Q: The target is a DUF2508 domain-containing protein from Bacillota: MKKDKPCMTYEEKYLISELEQTKNALAAAYSSFENVTDPDLIDSCIYQVNSAQKRYKFLLERAKEANLTIKCEIINRGSTL

The starting nanobody, numbered sequentially along its chain, is: QVQLVESGGGLVQAGGSLRLSCAASGSTSDIWKMGWYRQAPGKQRDFLAVIYGGRYTEYADSVKGRFTISRDNAKNTAYLQMNSLKVEDTAVYYCAATLLFDPDNVYWGQGTQVTVSS

A: The structures and outcomes here come from a computational model, so they are unverified predictions.

Q: Would W32D/G53M/P103I hurt the binder's grip on the target?

A: Yes, it is predicted to weaken binding greatly, leaving no reliable pose. In CDR1, W32 lies against target Y30, F33, I46 and V49 and hydrogen-bonds to N50. A small, charged aspartate probably suits that oily patch poorly. But G53 also grazes target F33, and P103 touches target Q53, Y56 and K57, so blame is uncertain.

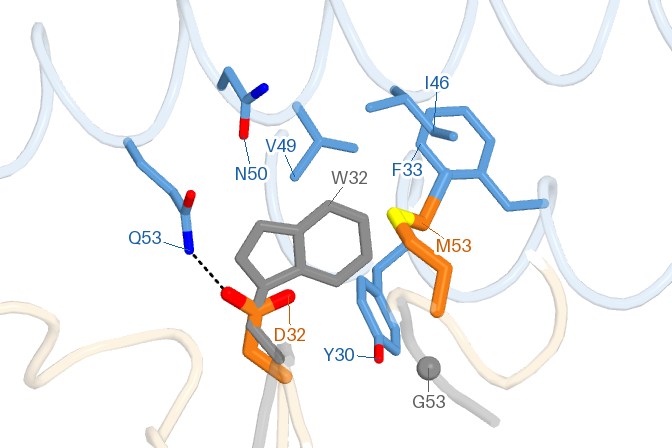
W32D and G53M near target Y30, F33, I46 and V49, with old side chains gray, new ones orange and target residues blue. The close-ups each come from a single predicted structure, whose polar contacts are dashed; only those that persist from model to model count as bonds in the text.

Q: Is D30E likely to strengthen binding?

A: No, it is probably neutral. Neither acid makes a lasting target contact from this CDR1 position, and the starting design remains the parent sequence.

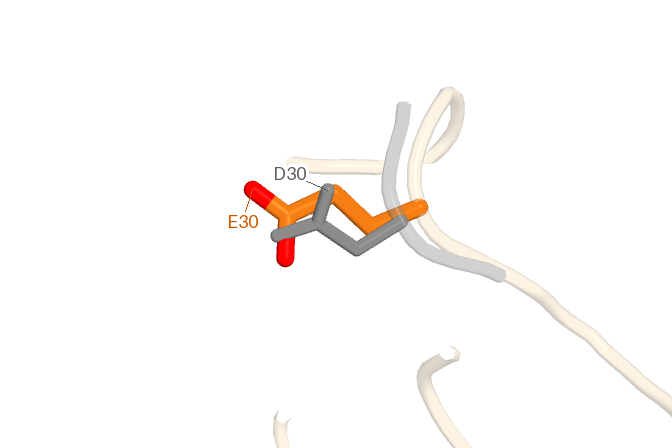
D30E, with no target residue close enough to draw.

Q: Is G53N/R55S/L99E likely to hurt the interaction?

A: Yes, it likely does. In CDR2, R55 hydrogen-bonds to the backbone of target F33, E34 and V36, which the short serine fails to reach. The backbone bond from binder 99 to target Q53 also goes, as do hydrogen bonds from binder W32 and Y56. N53 gains contacts with target Y30 and F33, apparently too little to compensate.

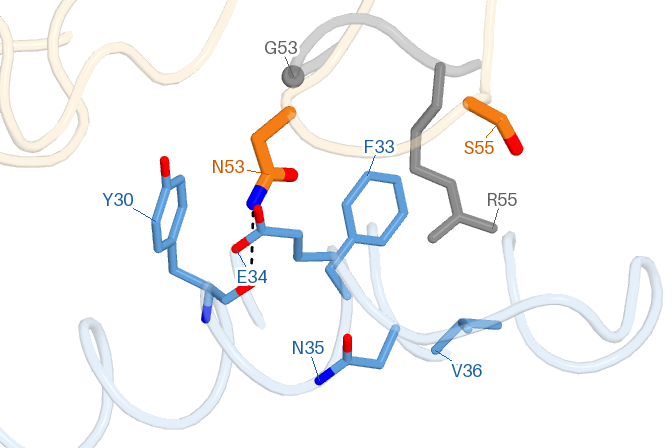
R55S and G53N beside target Y30, F33, E34 and V36.

Q: Where does L99I/L100Y/D104L land relative to the parent sequence?

A: Below it, in the predictions. In CDR3, Y100 keeps leucine's contacts and adds target A27, but I99 loses the backbone bond to target Q53, and L104 gives up salt bridges to target K57 and K64. Binder F101 also leaves target K23, L26 and A27. Any of these losses could contribute.

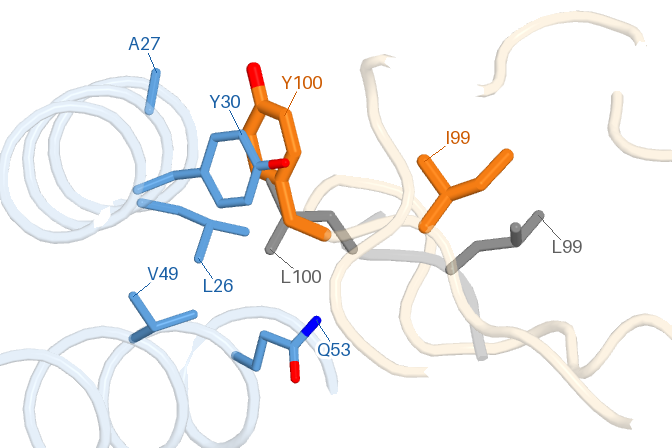
L100Y and L99I near target L26, A27, Y30 and Q53.

Q: Does binding get worse or better with Y52M/F101D/D104Y?

A: Much worse, most likely, with no dependable pose. The substitutions remove the Y52 ring from target I46, the F101 ring from target K23, L26, A27 and Y56, and the charge behind the D104 salt bridges. Aspartate seems a poor replacement for a well-packed phenylalanine, though its effect isn't isolated.

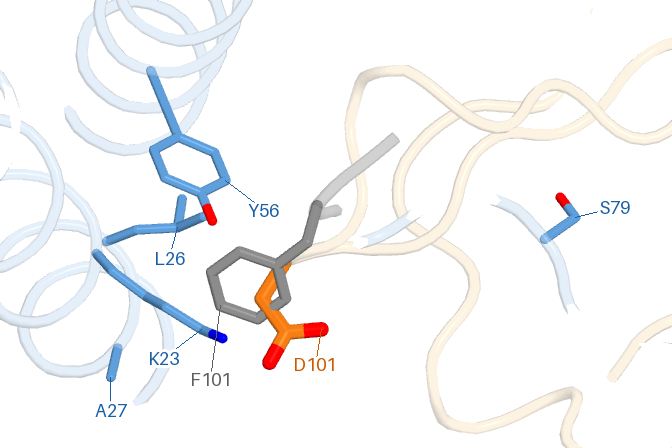
F101D near target K23, L26, A27 and Y56.

Q: Quick check on D30E/Y52I/G54R: gain, loss, or wash?

A: A predicted gain, and this becomes the parent sequence. Where glycine had no steady contact, R54 rests against target E34 and bonds to it through its own backbone. That may outweigh the lighter touch of I52 on target I46 and the lost hydrogen bonds from binder W32 and Y56 to target N50 and D43. E30 still makes no stable contact. The credit belongs to the three together.

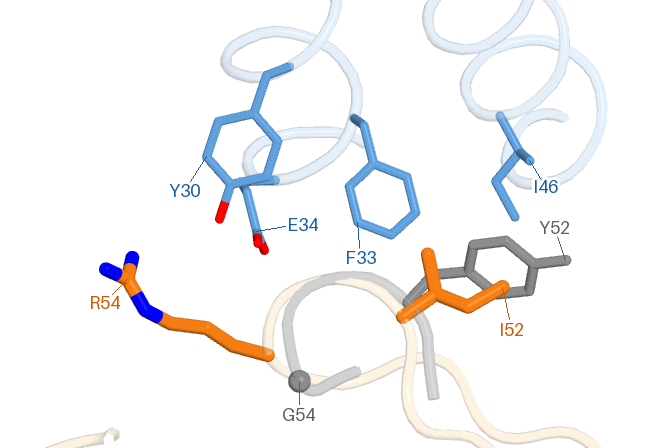
Y52I and G54R beside target Y30, F33, E34 and I46.

Q: Would R54S loosen the binder's grip?

A: No, binding should hold steady, and the parent sequence stays. Serine keeps the backbone bond to target E34 and replaces arginine's packing with another hydrogen bond. A positive charge therefore seems unnecessary here.

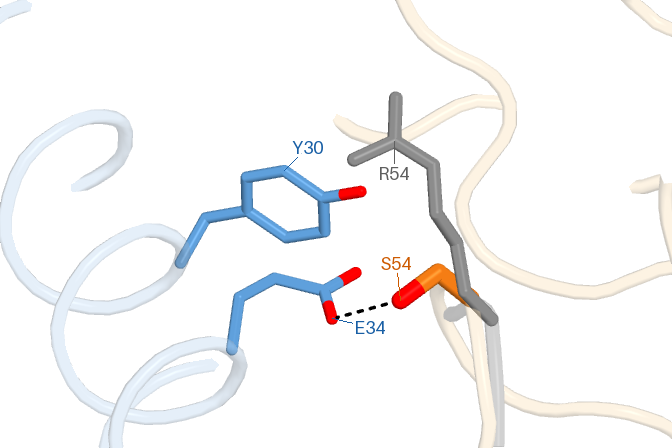
R54S near target Y30 and E34.

Q: Is L100P likely to strengthen binding?

A: No, it probably weakens it sharply. L100 nestles against target L26 and Y30 while its backbone bonds to target Q53. Proline, which lacks a backbone NH and stiffens the loop, loses both L26 and Q53, despite a new backbone bond to Y30. Binder R55 also loses its bond to the target E34 backbone.

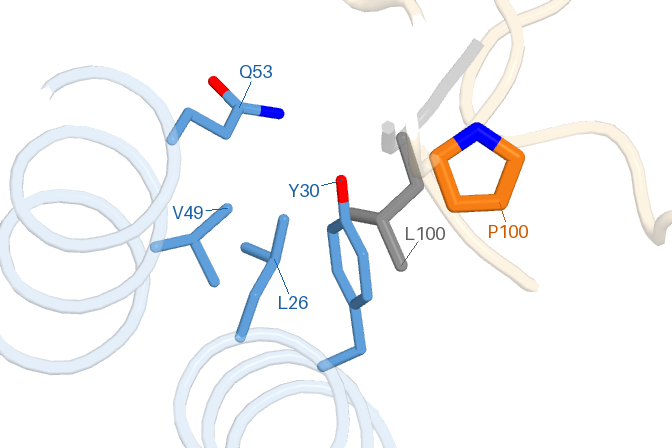
L100P among target L26, Y30, V49 and Q53.

Q: Is I52L/R54K/Y56R likely to harm the interaction?

A: No, it probably stays the same, so the parent sequence stands. L52 sits more firmly on target I46, and K54 mimics arginine at target E34. R56 forms a salt bridge with target D43 but gives up tyrosine's contact with I42, while binder P103 slips off target Q53. The gains and losses may cancel.

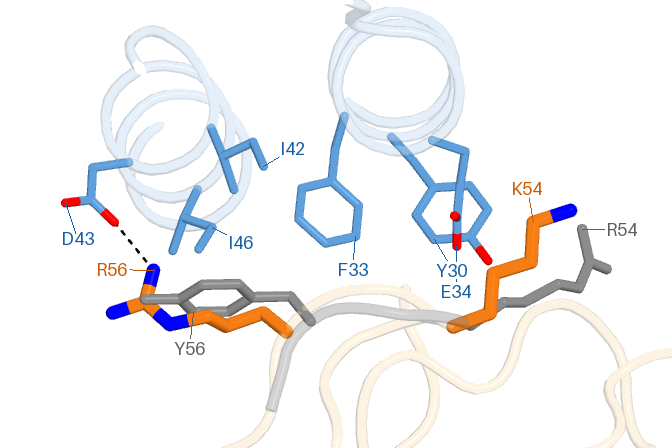
Y56R and R54K near target F33, E34, I42, D43 and I46.

Q: Where does L100W land against the parent sequence?

A: Far below it, the model predicts, with no trustworthy pose. Tryptophan is hydrophobic like leucine, but its double ring may be too bulky to fit beside target L26 and Y30 while the backbone reaches Q53.

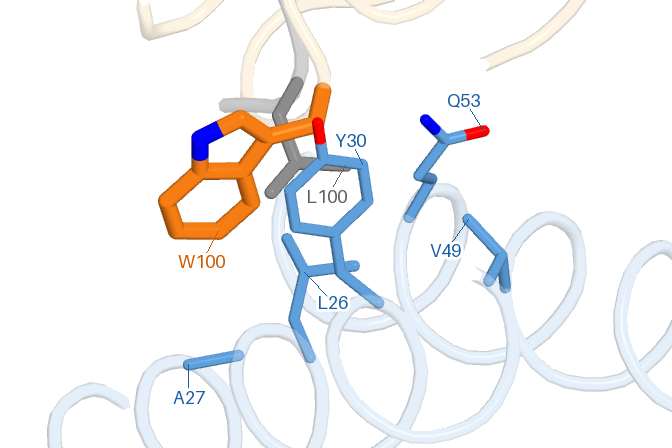
L100W near target L26, A27, Y30 and Q53.

Q: Does R55L make binding worse or better?

A: Most likely far worse. Arginine's long side chain donates hydrogen bonds to the backbone of target F33, E34 and V36. Leucine cannot, and like the earlier serine it makes no lasting contact. Binder R54 also stops packing on E34. This single substitution suggests that R55 anchors CDR2.

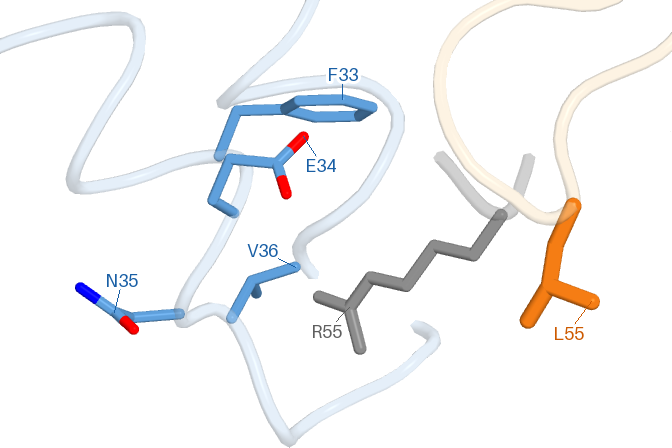
R55L beside target F33, E34, N35 and V36.

Q: And L100T: gain, loss, or wash?

A: A large predicted loss. Threonine still touches target L26 and Y30, but the backbone bond to Q53 disappears, and binder R54 and R55 each lose a contact with target E34. A shorter, more polar side chain that branches near the backbone may seat the loop differently.

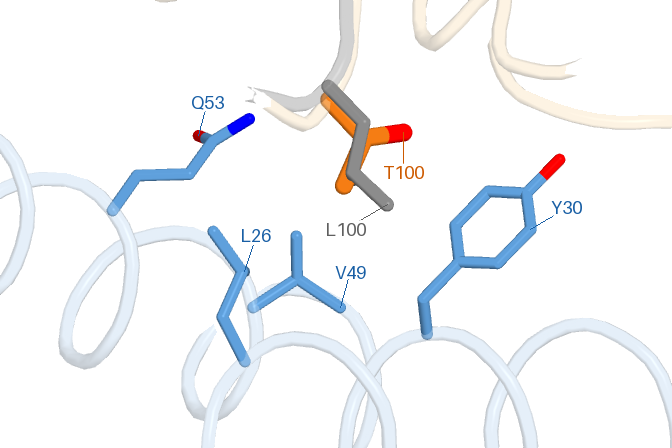
L100T among target L26, Y30, V49 and Q53.

Q: Would T28V hurt the binder's grip?

A: No, it is expected to improve it, and this becomes the parent sequence. Neither residue at this CDR1 position touches the target steadily, so direct contacts don't explain the gain. Replacing a hydroxyl with a methyl might alter how the loop sits.

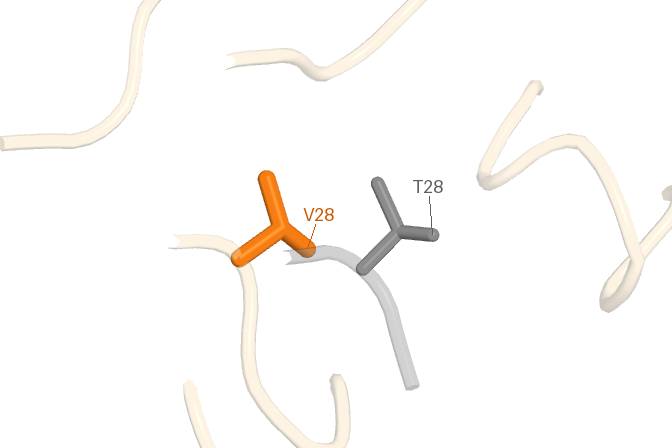
T28V, with no target residue within drawing range.

Q: Is V106T likely to strengthen binding?

A: No, it is probably neutral and is not kept. The two residues are similar in shape, and neither engages the target from this CDR3 position.

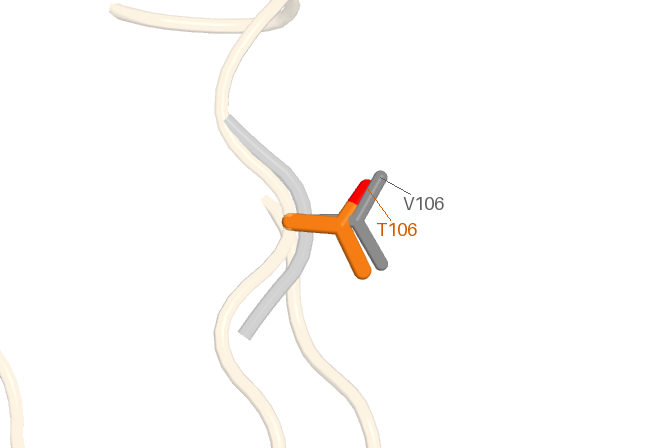
V106T, with no target residue near enough to show.

Q: Is W32K/L100N/D104Q likely to hurt the interaction?

A: Yes, likely severely, as no credible pose emerges. Charged lysine replaces the ring lying on target Y30, F33, I46 and V49, polar asparagine replaces the leucine on target L26 and Y30, and glutamine cannot keep the salt bridge to target K57. Lost hydrophobic packing is a plausible cause, but the effects can't be separated.

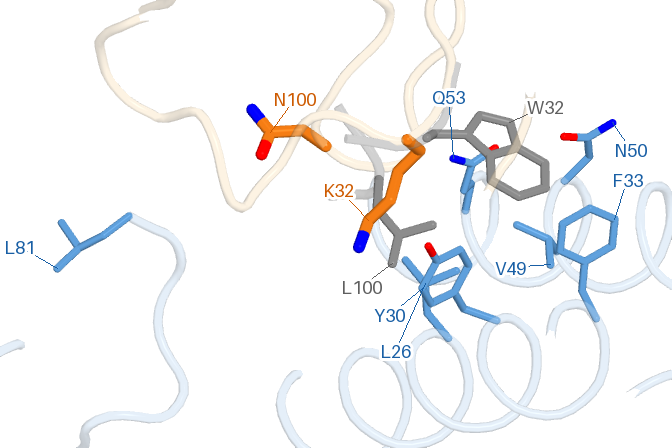
W32K and L100N, laid onto the earlier design's pose, near target L26, Y30, F33 and V49.

Q: Where does E30D land relative to the parent sequence?

A: Below it, by prediction. In this parent sequence, binder E30 packs against target Y30 and hydrogen-bonds to it. Aspartate, one carbon shorter, loses both contacts, and binder R55 loses a salt bridge to target E34. Since D30E was neutral in the starting design, the extra reach seems to matter only alongside the later substitutions.

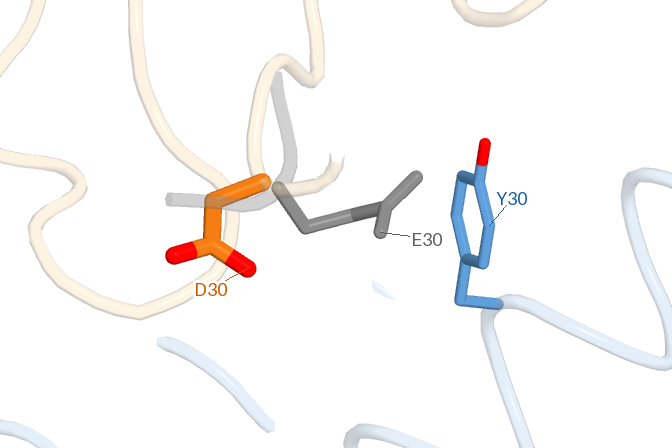
E30D beside target Y30.

Q: Which design is best overall?

A: The one carrying T28V/D30E/Y52I/G54R, which is predicted to bind far better than the start and has a confidently modelled interface. Its sequence is: QVQLVESGGGLVQAGGSLRLSCAASGSVSEIWKMGWYRQAPGKQRDFLAVIIGRRYTEYADSVKGRFTISRDNAKNTAYLQMNSLKVEDTAVYYCAATLLFDPDNVYWGQGTQVTVSS

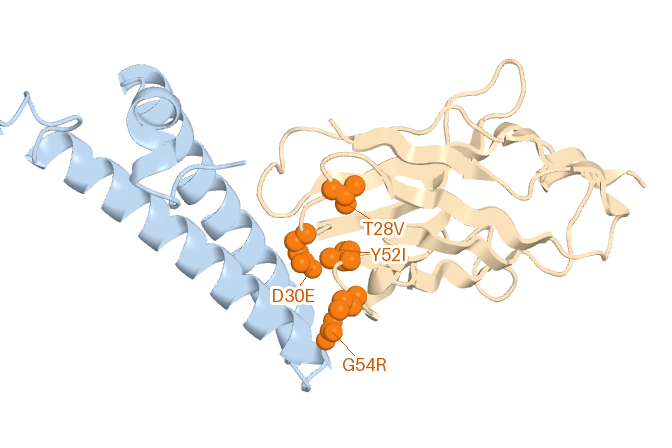
The final complex, with the target pale blue, the binder pale orange and side chains that differ from the start as orange spheres.

Q: What does this target want from a binder?

A: The predictions favor hydrophobic cover for its helical surface, held in place by a few polar contacts. Binder W32 covers target Y30, F33, I46 and V49, while F101 meets target K23, L26 and Y56. Large aromatic side chains seem to suit both, although they were only replaced in combinations. The clearest preferences are leucine at binder 100, with its backbone bonded to target Q53, and arginine at 55, reaching the backbone of target E34 and V36.

Around these, the predictions favor glutamate at binder 30 for target Y30, valine at 28 and, less certainly, an acid at 104 for target K57. Binder 54 accepts arginine, serine or lysine, each keeping the backbone bond to target E34, and positions 52 and 56 allow some variation. The predictions argue against proline, tryptophan or threonine at 100, losing arginine's hydrogen bonds at 55 and, more tentatively, charged residues at 32 or 101.